# Fitting a nanobody to nicotinate-nucleotide adenylyltransferase

A site that mixes nonpolar side chains, charges and exposed backbone poses a chemical problem: a binder must cover the greasy parts while replacing the hydrogen bonds that polar groups lose on burial. Here the site belongs to nicotinate-nucleotide adenylyltransferase from an Acholeplasmataceae bacterium.

Target sequence: MIVVFGGTFNPPTKAHKEIAEKIKSLFKPTKIIVLPTGDSYTWKKDFVDFSLRQEMLKLVFKEKIYQVSSLENKENYEGTYQSLLQIKELYQEDVYFLLGADNLLYINKWVDYEKIIKEFKLIVVKRDNILIEKYINNNFPSQKDNFTIVNCNLPLSSSHFRSNPKTEADLLDKKVYEYILKHNLYGVNNDV

Starting nanobody: EVQLQASGGGFVQPGGSLRLSCAASGYGADLLTIGWFRQAPGKEREFVSAISGAGSPYTYYADSVKGRFTISRDNSKNTVYLQMNSLRAEDTATYYCAPDPDSSFGDPRMEDDYWGQGTQVTVSS

The two are predicted to dock like this:
């Protein structure tokens, strides 16, 4: 089976790698597709270009089980359902979608969310005290067998790094932080 | 389902202050990362500030508002606040509060109704 690990990865963090390693251990997939969002997201002004995010992801996800994909870096991004469908057709394997419990609380605002839940298996990462089991049972009772919950208490995020890039270097892989310094990203080289 | 309602906009002189409120309701609303976004006429919607939920909240800001705006959260009222100080003409916009889609799982295309009505902030001499 293939696991799709979507996100902005702006930048990739140790928490992203730790989640992926836990999924590798628990599910033993044939492939984990790391699927960064493309440059078409206009509301994220702090969004580093796709090519730079892709380079940083390749520094973190080096093992052969990981594949960093450019599938969502296109002008007419059609949403997660279409990405999952294209991956399923390309690899001819069962496709599991990895998402956070907090994202599930808003999934009804996602394009084609009903098709995602109906047609794909979902791995839900429970990072906080979200009552996600109850939420699934109340809102998706006929698809509850499509959800698998994984406990991963890693509350750190890319936005935390971007808020304090000089003081939060430990959130990142050393090679990613060196890449950020070299390319002067996220204001990391600005004076205090 | 989670519901977010922005309020507190108004007219203010340059250098003035306003406080915006984002009232949250629904299962897990206090655990969500909530962001402020703004859109001026003829411009694209842009990120302003966000605050994470859970026991160790973190804040972050767009460069254009750092040092002038402060985001905060009162979980007893299920409300996120944006304190806007030293306002400038370029801060004039409709302000929206929404869940911040900057998670590891990426946000697919959203419908226009996701943002709600927003609240107007006008900075004019």
């Amino acid at each position: 089976m293939i696991v799709v690990f979507g996100g902005t990865f702006n930048p990739p963090t140790k928490a992203h790698k730790e989640i992926a390693e836990k999924i590798k251990s628990l599910f033993k997939p044939t492939k984990i597709i790391v699927l960064p969002t493309g440059d078409s997201y206009t509301w994220k002004k702090d969004f580093v270009d796709f090519s730079l995010r892709q380079e940083m992801l390749k520094l973190v996800f080096k093992e052969k089980i990981y594949q960093v994909s450019s599938l969502e870096n296109k002008e007419n991004y059609e949403g997660t359902y279409q990405s999952l469908l294209q991956i399923k057709e390309l690899y001819q394997e069962d496709v599991y979608f990895l998402l956070g419990a907090d994202n599930l609380l808003y999934i009804n605002k996602w394009v084609d969310y009903e098709k995602i839940i109906k047609e794909f298996k979902l791995i839900v990462v429970k990072r906080d005290n979200i009552l996600i089991e109850k939420y699934i049972n109340n809102n998706f009772p006929s698809q509850k067998d499509n959800f698998t919950i994984v406990n991963c208490n890693l509350p750190l995020s890319s936005s935390h790094f971007r808020s304090n890039p000089k003081t939060e270097a430990d959130l990142l892989d050393k090679k990613v932080y060196e890449y950020i310094l070299k390319h002067n990203l996220y204001g990391v080289n600005n004076d205090v | 389902e989670v519901q977010l309602q922005a309020s507190g906009g108004g007219f203010v002189q340059p250098g003035g202050s306003l406080r915006l409120s984002c009232a949250a309701s629904g299962y897990g609303a206090d655990l969500l990362t909530i962001g402020w976004f703004r859109q001026a006429p003829g411009k694209e919607r842009e990120f302003v500030s966000a605050i994470s939920g859970a026991g160790s909240p973190y804040t972050y800001y767009a460069d254009s508002v750092k040092g002038r705006f402060t985001i905060s959260r009162d979980n007893s009222k299920n409300t996120v606040y944006l304190q806007m100080n030293s306002l400038r003409a370029e801060d004039t916009a409709t302000y929206y509060c929404a869940p911040d889609p900057d998670s590891s799982f990426g946000d697919p295309r959203m419908e226009d109704d996701y943002w709600g009505q927003g609240t107007q902030v006008t900075v004019s001499s």

All structures and binding outcomes here are computed, not measured. Each mutant is built on and compared with the current lead, initially the starting nanobody. Residues are numbered sequentially along each chain, not by an antibody scheme.

## The CDR loops and the central pocket

What does L32Y/P101T do, given that binder L32 in CDR1 rests on target L105 and binder P101 in CDR3 on target W43?

The calculation disfavors it. No reliable pose emerges, so contacts cannot explain the result. Tyrosine adds bulk and threonine loosens the backbone, and either could be responsible.

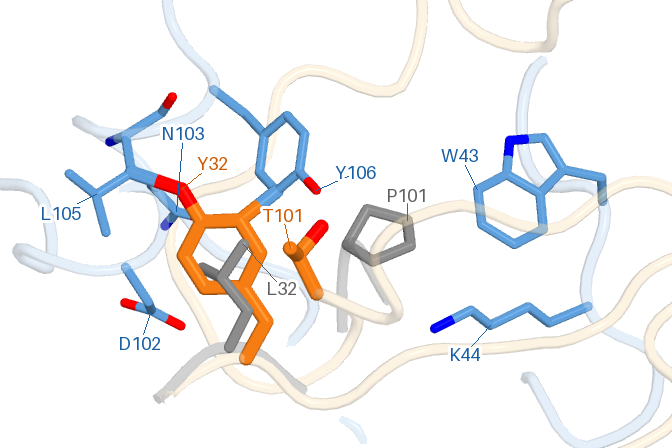
L32Y/P101T near target W43, L105 and Y106, with old side chains gray, new ones orange and target residues blue. In every panel, a dashed line is a polar contact in that particular model; the text counts only contacts that most of the models share.

Binder A54 has no consistent partner, while binder S104 grazes target F5, G6, G7, F9 and H16. How does A54D/S104T fare?

It comes out about level, and the current lead stays. Its placement is uncertain, leaving little to infer about either change.

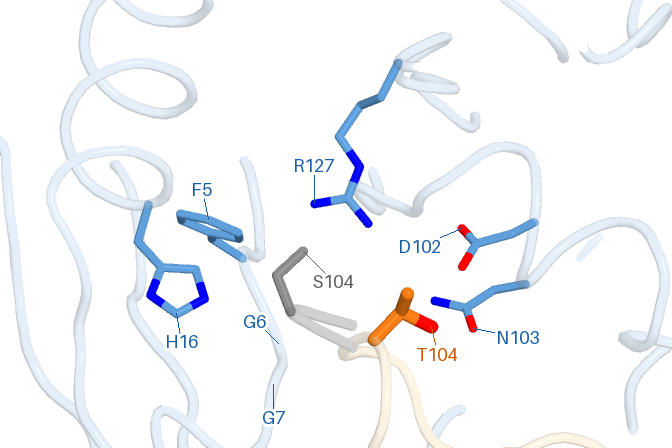
S104T beside target F5, G6, G7 and H16.

What follows from L32F/D102W, which alters the binder's contact with target L105 and its salt bridge to target R162?

This mutant is disfavored and has no dependable pose. Tryptophan cannot form the salt bridge, a plausible cost, although L32F may contribute.

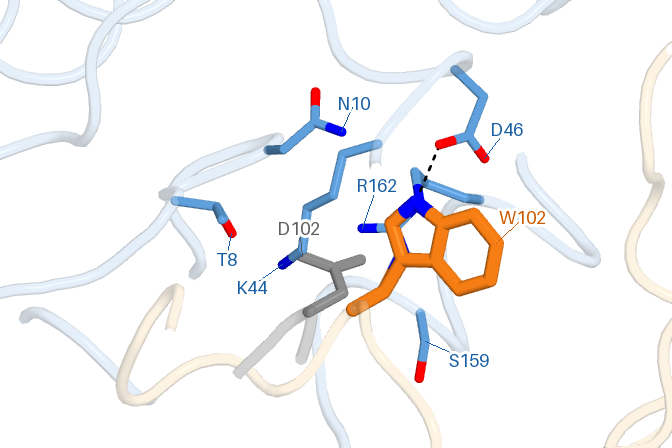
D102W near target T8, N10 and R162.

Binder S103 and S104 only brush the surface around target G7, while binder D107 lies against target W43 and bonds through its backbone to target Y41. What happens with S103H/S104R/D107R?

The calculation has no clear preference, so the changes are dropped. In a shifted pose, binder H103 hydrogen-bonds to target D102 and R127, binder R104 pairs with target E72, and binder R107 meets target Y77 and V111. However, binder F105 leaves target F5, L99 and G100. The new polar contacts may merely offset that lost packing.

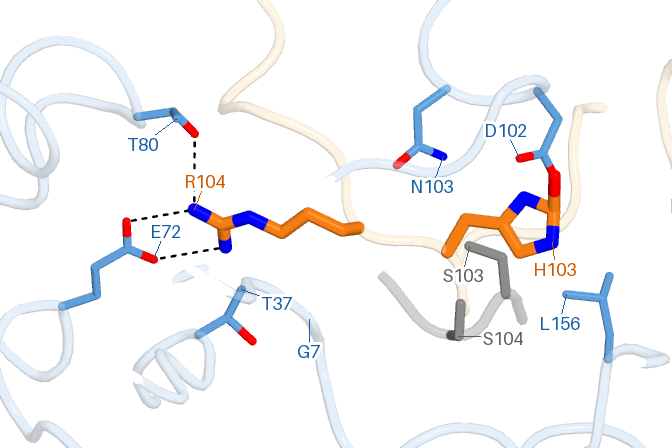
S103H and S104R among target E72, T80, D102 and L156.

How does G28D/P99L/F105L compare, when the original residues respectively skim target L105, rest on target Y106 and nestle against target F5, L99 and G100?

It is disfavored. Leucine might fill the pocket less fully than phenylalanine, but with three changes and no trustworthy pose, the cause remains open.

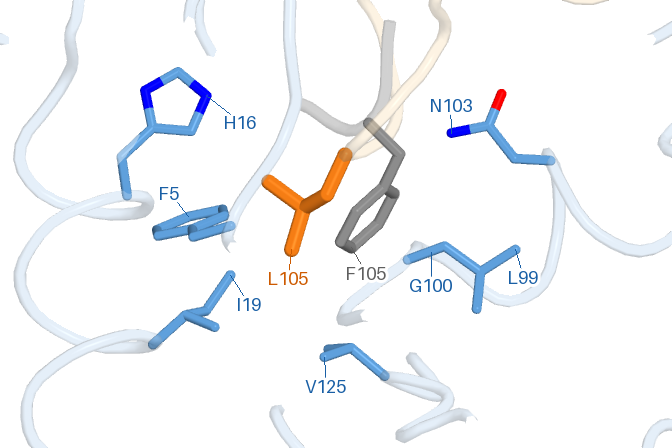
F105L amid target F5, I19, L99 and V125.

Binder L31 just reaches target I130, and binder R109 hydrogen-bonds to the backbone of target Y77 and V111. What is the effect of L31Y/R109K?

The calculation strongly favors it, and it becomes the current lead. Binder Y31 spreads across target D128, N129 and I130. Binder K109 keeps arginine's hydrogen bonds and adds packing against target Y77 and E78, while the binder's N-terminus gains bonds to target L105 and N108. Broader coverage of both target loops probably helps, though neither change is tested alone.

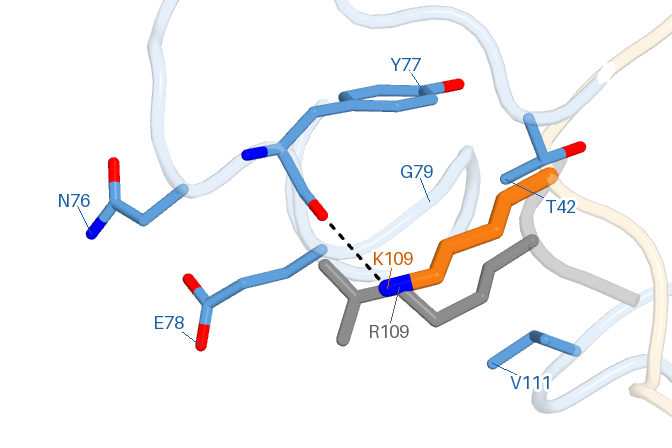
R109K beside target Y77, E78 and V111.

Binder F105 now sits among target F5, I19, L99, G100, V125 and L156, and binder E111 pairs backbones with target K109. Where does F105H/E111Y stand?

It is heavily disfavored. The pose shifts: binder H105 moves to hydrogen-bond with target E72 and T80, and binder Y111 gives up the backbone pairing to lie on target W43. Polar histidine probably suits the greasy pocket poorly, though the lost pairing could also matter.

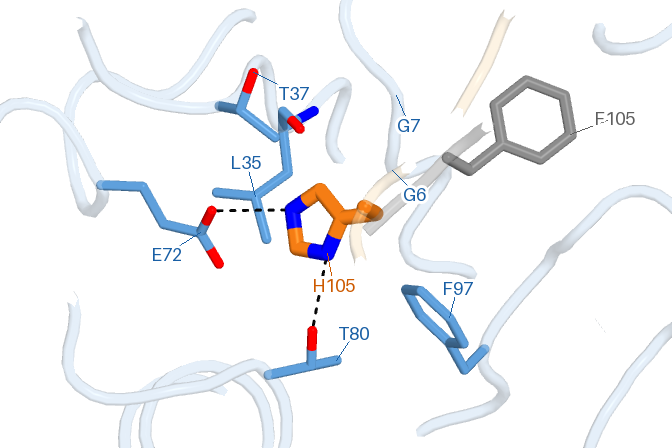
F105H with target L35, T37, E72 and T80.

What comes of S104D/D107P, where the serine hydrogen-bonds to target D102 and N103, and the backbone at 107 to target Y41?

The mutant is favored and takes over as the current lead. Binder D104 forms a salt bridge with target R127 and hydrogen bonds with target H16 and the S158 backbone. Binder P107 fits against target T8, T37 and Y41. A few hydrogen bonds disappear elsewhere, but a carboxylate seems well matched to this cluster of donors, and proline may steady the loop.

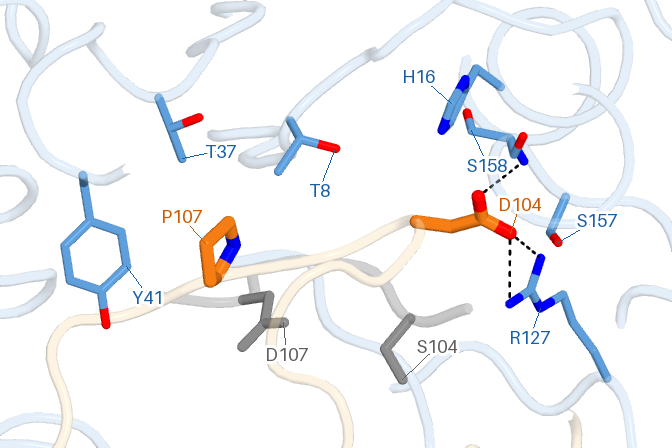
S104D/D107P near target H16, Y41, R127 and S158.

## The flanks and the CDR3 tip

Binder G28 skims target L105, binder L32 meets target D102 and Y106, and binder Y58 covers target S159, H160 and S163. How does G28L/L32F/Y58N fare?

The calculation disfavors it by a wide margin. Binder L28 and F32 both press on target L105, binder N58 finds no stable partner, and binder V2 and Y27 lose their bonds to target backbone. Crowding on one flank and loss of an aromatic contact on the other are likely costs.

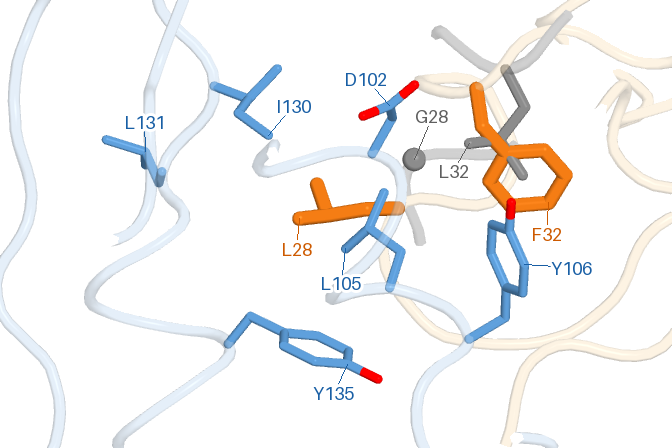
G28L and L32F around target D102, L105 and Y106.

What does G28V/D104L do, replacing the glycine near target L105 and the aspartate paired with target R127?

It is disfavored. Binder L104 touches target A15 and H16 but loses the links to target R127 and S158, suggesting that nonpolar contact is a poor substitute here. Binder V28 reaches target L105, and the same V2 and Y27 bonds vanish again, so both changes may cost something.

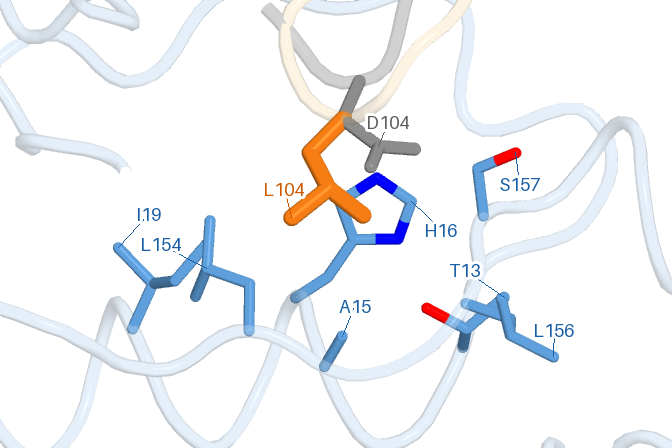
D104L beside target A15, H16 and S157.

Binder G106 grazes target G6, G7 and T8, binder P108 contacts target Y41 and W110, and binder D113 forms a salt bridge with target K109. What about G106A/P108G/D113N?

Favored by the calculation, it becomes the current lead. Binder A106 settles against target G7 and Y41, and binder S103 gains backbone hydrogen bonding with target T8. Binder G108 and N113 retain only glancing contacts. A better seated loop may outweigh the lost packing and salt bridge, but the credit cannot be divided.

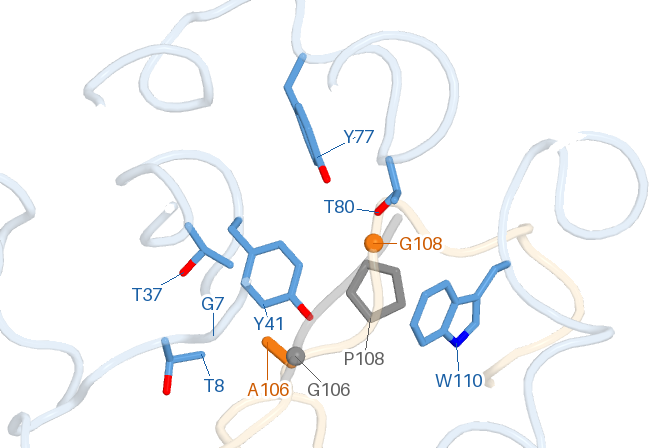
G106A and P108G near target G7, Y41 and W110.

## The rim and the polar loops

Binder Y31 spans target D128 through I130, while binder Y58 leans on and hydrogen-bonds to target H160. How does Y31I/Y58D compare?

The calculation disfavors the pair. Binder I31 keeps target I130 but trades D128 and N129 for target D102 and L105. Binder D58 still bonds to target H160, while binder S103 loses its backbone pairing with target T8. The smaller side chains may lack the breadth these surfaces need.

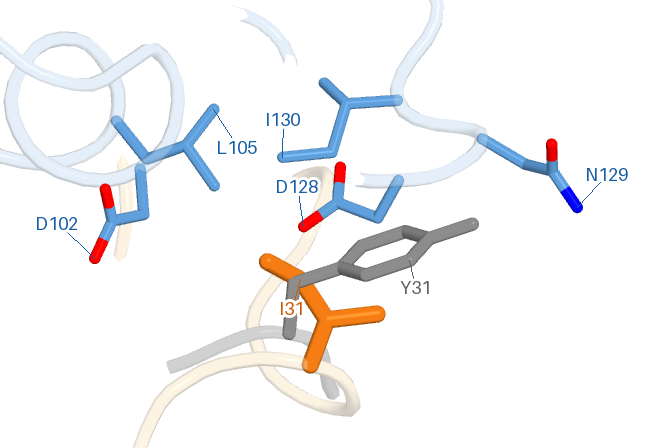
Y31I among target L105, D128, N129 and I130.

What happens with Y31F/P101L, which removes the hydroxyl from that same Y31 and replaces a proline lying on target Y41 and W43?

This mutant is disfavored. Binder F31 holds target N129 and I130 but misses D128, and binder L101 moves to target D102 and N103. Both tyrosine's extra reach and proline's fit against aromatic rings may be useful.

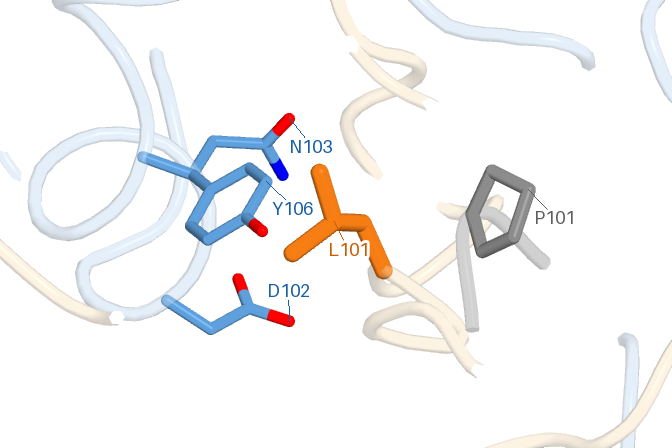
P101L near target D102, N103 and Y106.

Binder Y58 bonds to target H160, binder D102 to target T8, N10 and R162, and the backbone of binder S103 to target T8. What results from Y58F/D102K/S103G?

It is disfavored. Binder F58 keeps its packing without the hydrogen bond, while binder K102 and G103 hardly engage the target. Reversing the charge beside target R162 is a likely cause, consistent with the earlier mutant containing D102W, although neither isolates this position.

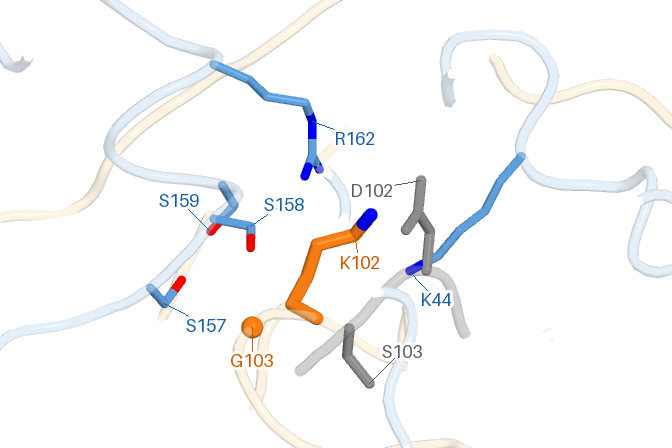
D102K and S103G near target S158, S159 and R162.

Binder Y27 lies on target I130, L131 and Y135 and bonds to the L131 backbone. With binder G28 near target L105 and binder P101 on target Y41 and W43, how does Y27W/G28I/P101E fare?

The calculation strongly disfavors it. Binder W27 loses target I130 and the hydrogen bond, binder I28 meets target L105 and Y135, and binder E101 retains only target W43. Backbone pairings at binder V2 and S103 also go. Extra bulk in CDR1 and loss of the proline may unseat both loops.

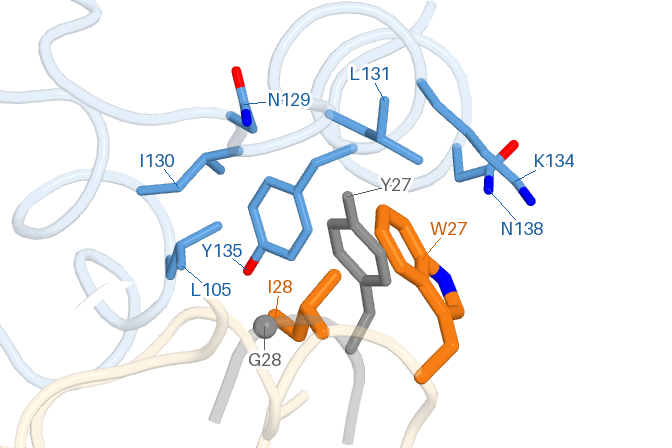
Y27W and G28I beside target L105, L131 and Y135.

Binder Y58 rests on target H160, binder D104 bonds to target H16, R127, S157 and S158, and binder G108 brushes target Y77 and T80. What does Y58E/D104Y/G108L do?

It is sharply disfavored. Binder E58 scarcely reaches the target, binder Y104 turns toward target A15, I19 and L154, and binder L108 contacts target E72, Y77 and T80. As with D104L, added packing apparently fails to repay the lost carboxylate network, though the other changes may share the cost.

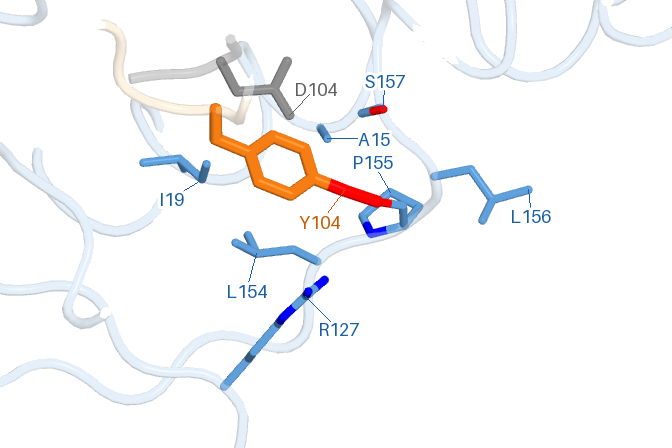
D104Y among target I19, R127, L154 and P155.

## The whole interface

The best design overall carries L31Y/S104D/G106A/D107P/P108G/R109K/D113N. The calculation strongly favors it over the start and models its interface with confidence.

Final nanobody: EVQLQASGGGFVQPGGSLRLSCAASGYGADYLTIGWFRQAPGKEREFVSAISGAGSPYTYYADSVKGRFTISRDNSKNTVYLQMNSLRAEDTATYYCAPDPDSDFAPGKMEDNYWGQGTQVTVSS

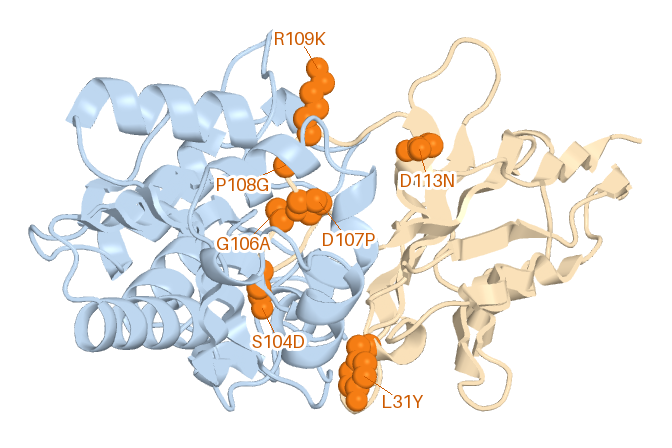
The final complex, with the target pale blue, the binder pale orange and side chains that differ from the start as orange spheres.

The predictions favor a CDR3 with a hydrophobic anchor beside two acids: binder F105 in the pocket of target F5, I19, L99 and V125, binder D102 at target R162, and binder D104 at target R127. Around them, they favor compact residues, with binder P101, A106 and P107 against target Y41, and a lysine at binder 109 along target Y77 and E78. On the flanks, tyrosines are preferred at binder 27 and 31, covering target D128 through L131, and at binder 58, against target H160.

Because every mutant combines changes, these preferences are inferences. They argue against a polar anchor, removing either acid, enlarging binder G28 or L32, and adding packing at the expense of backbone hydrogen bonds.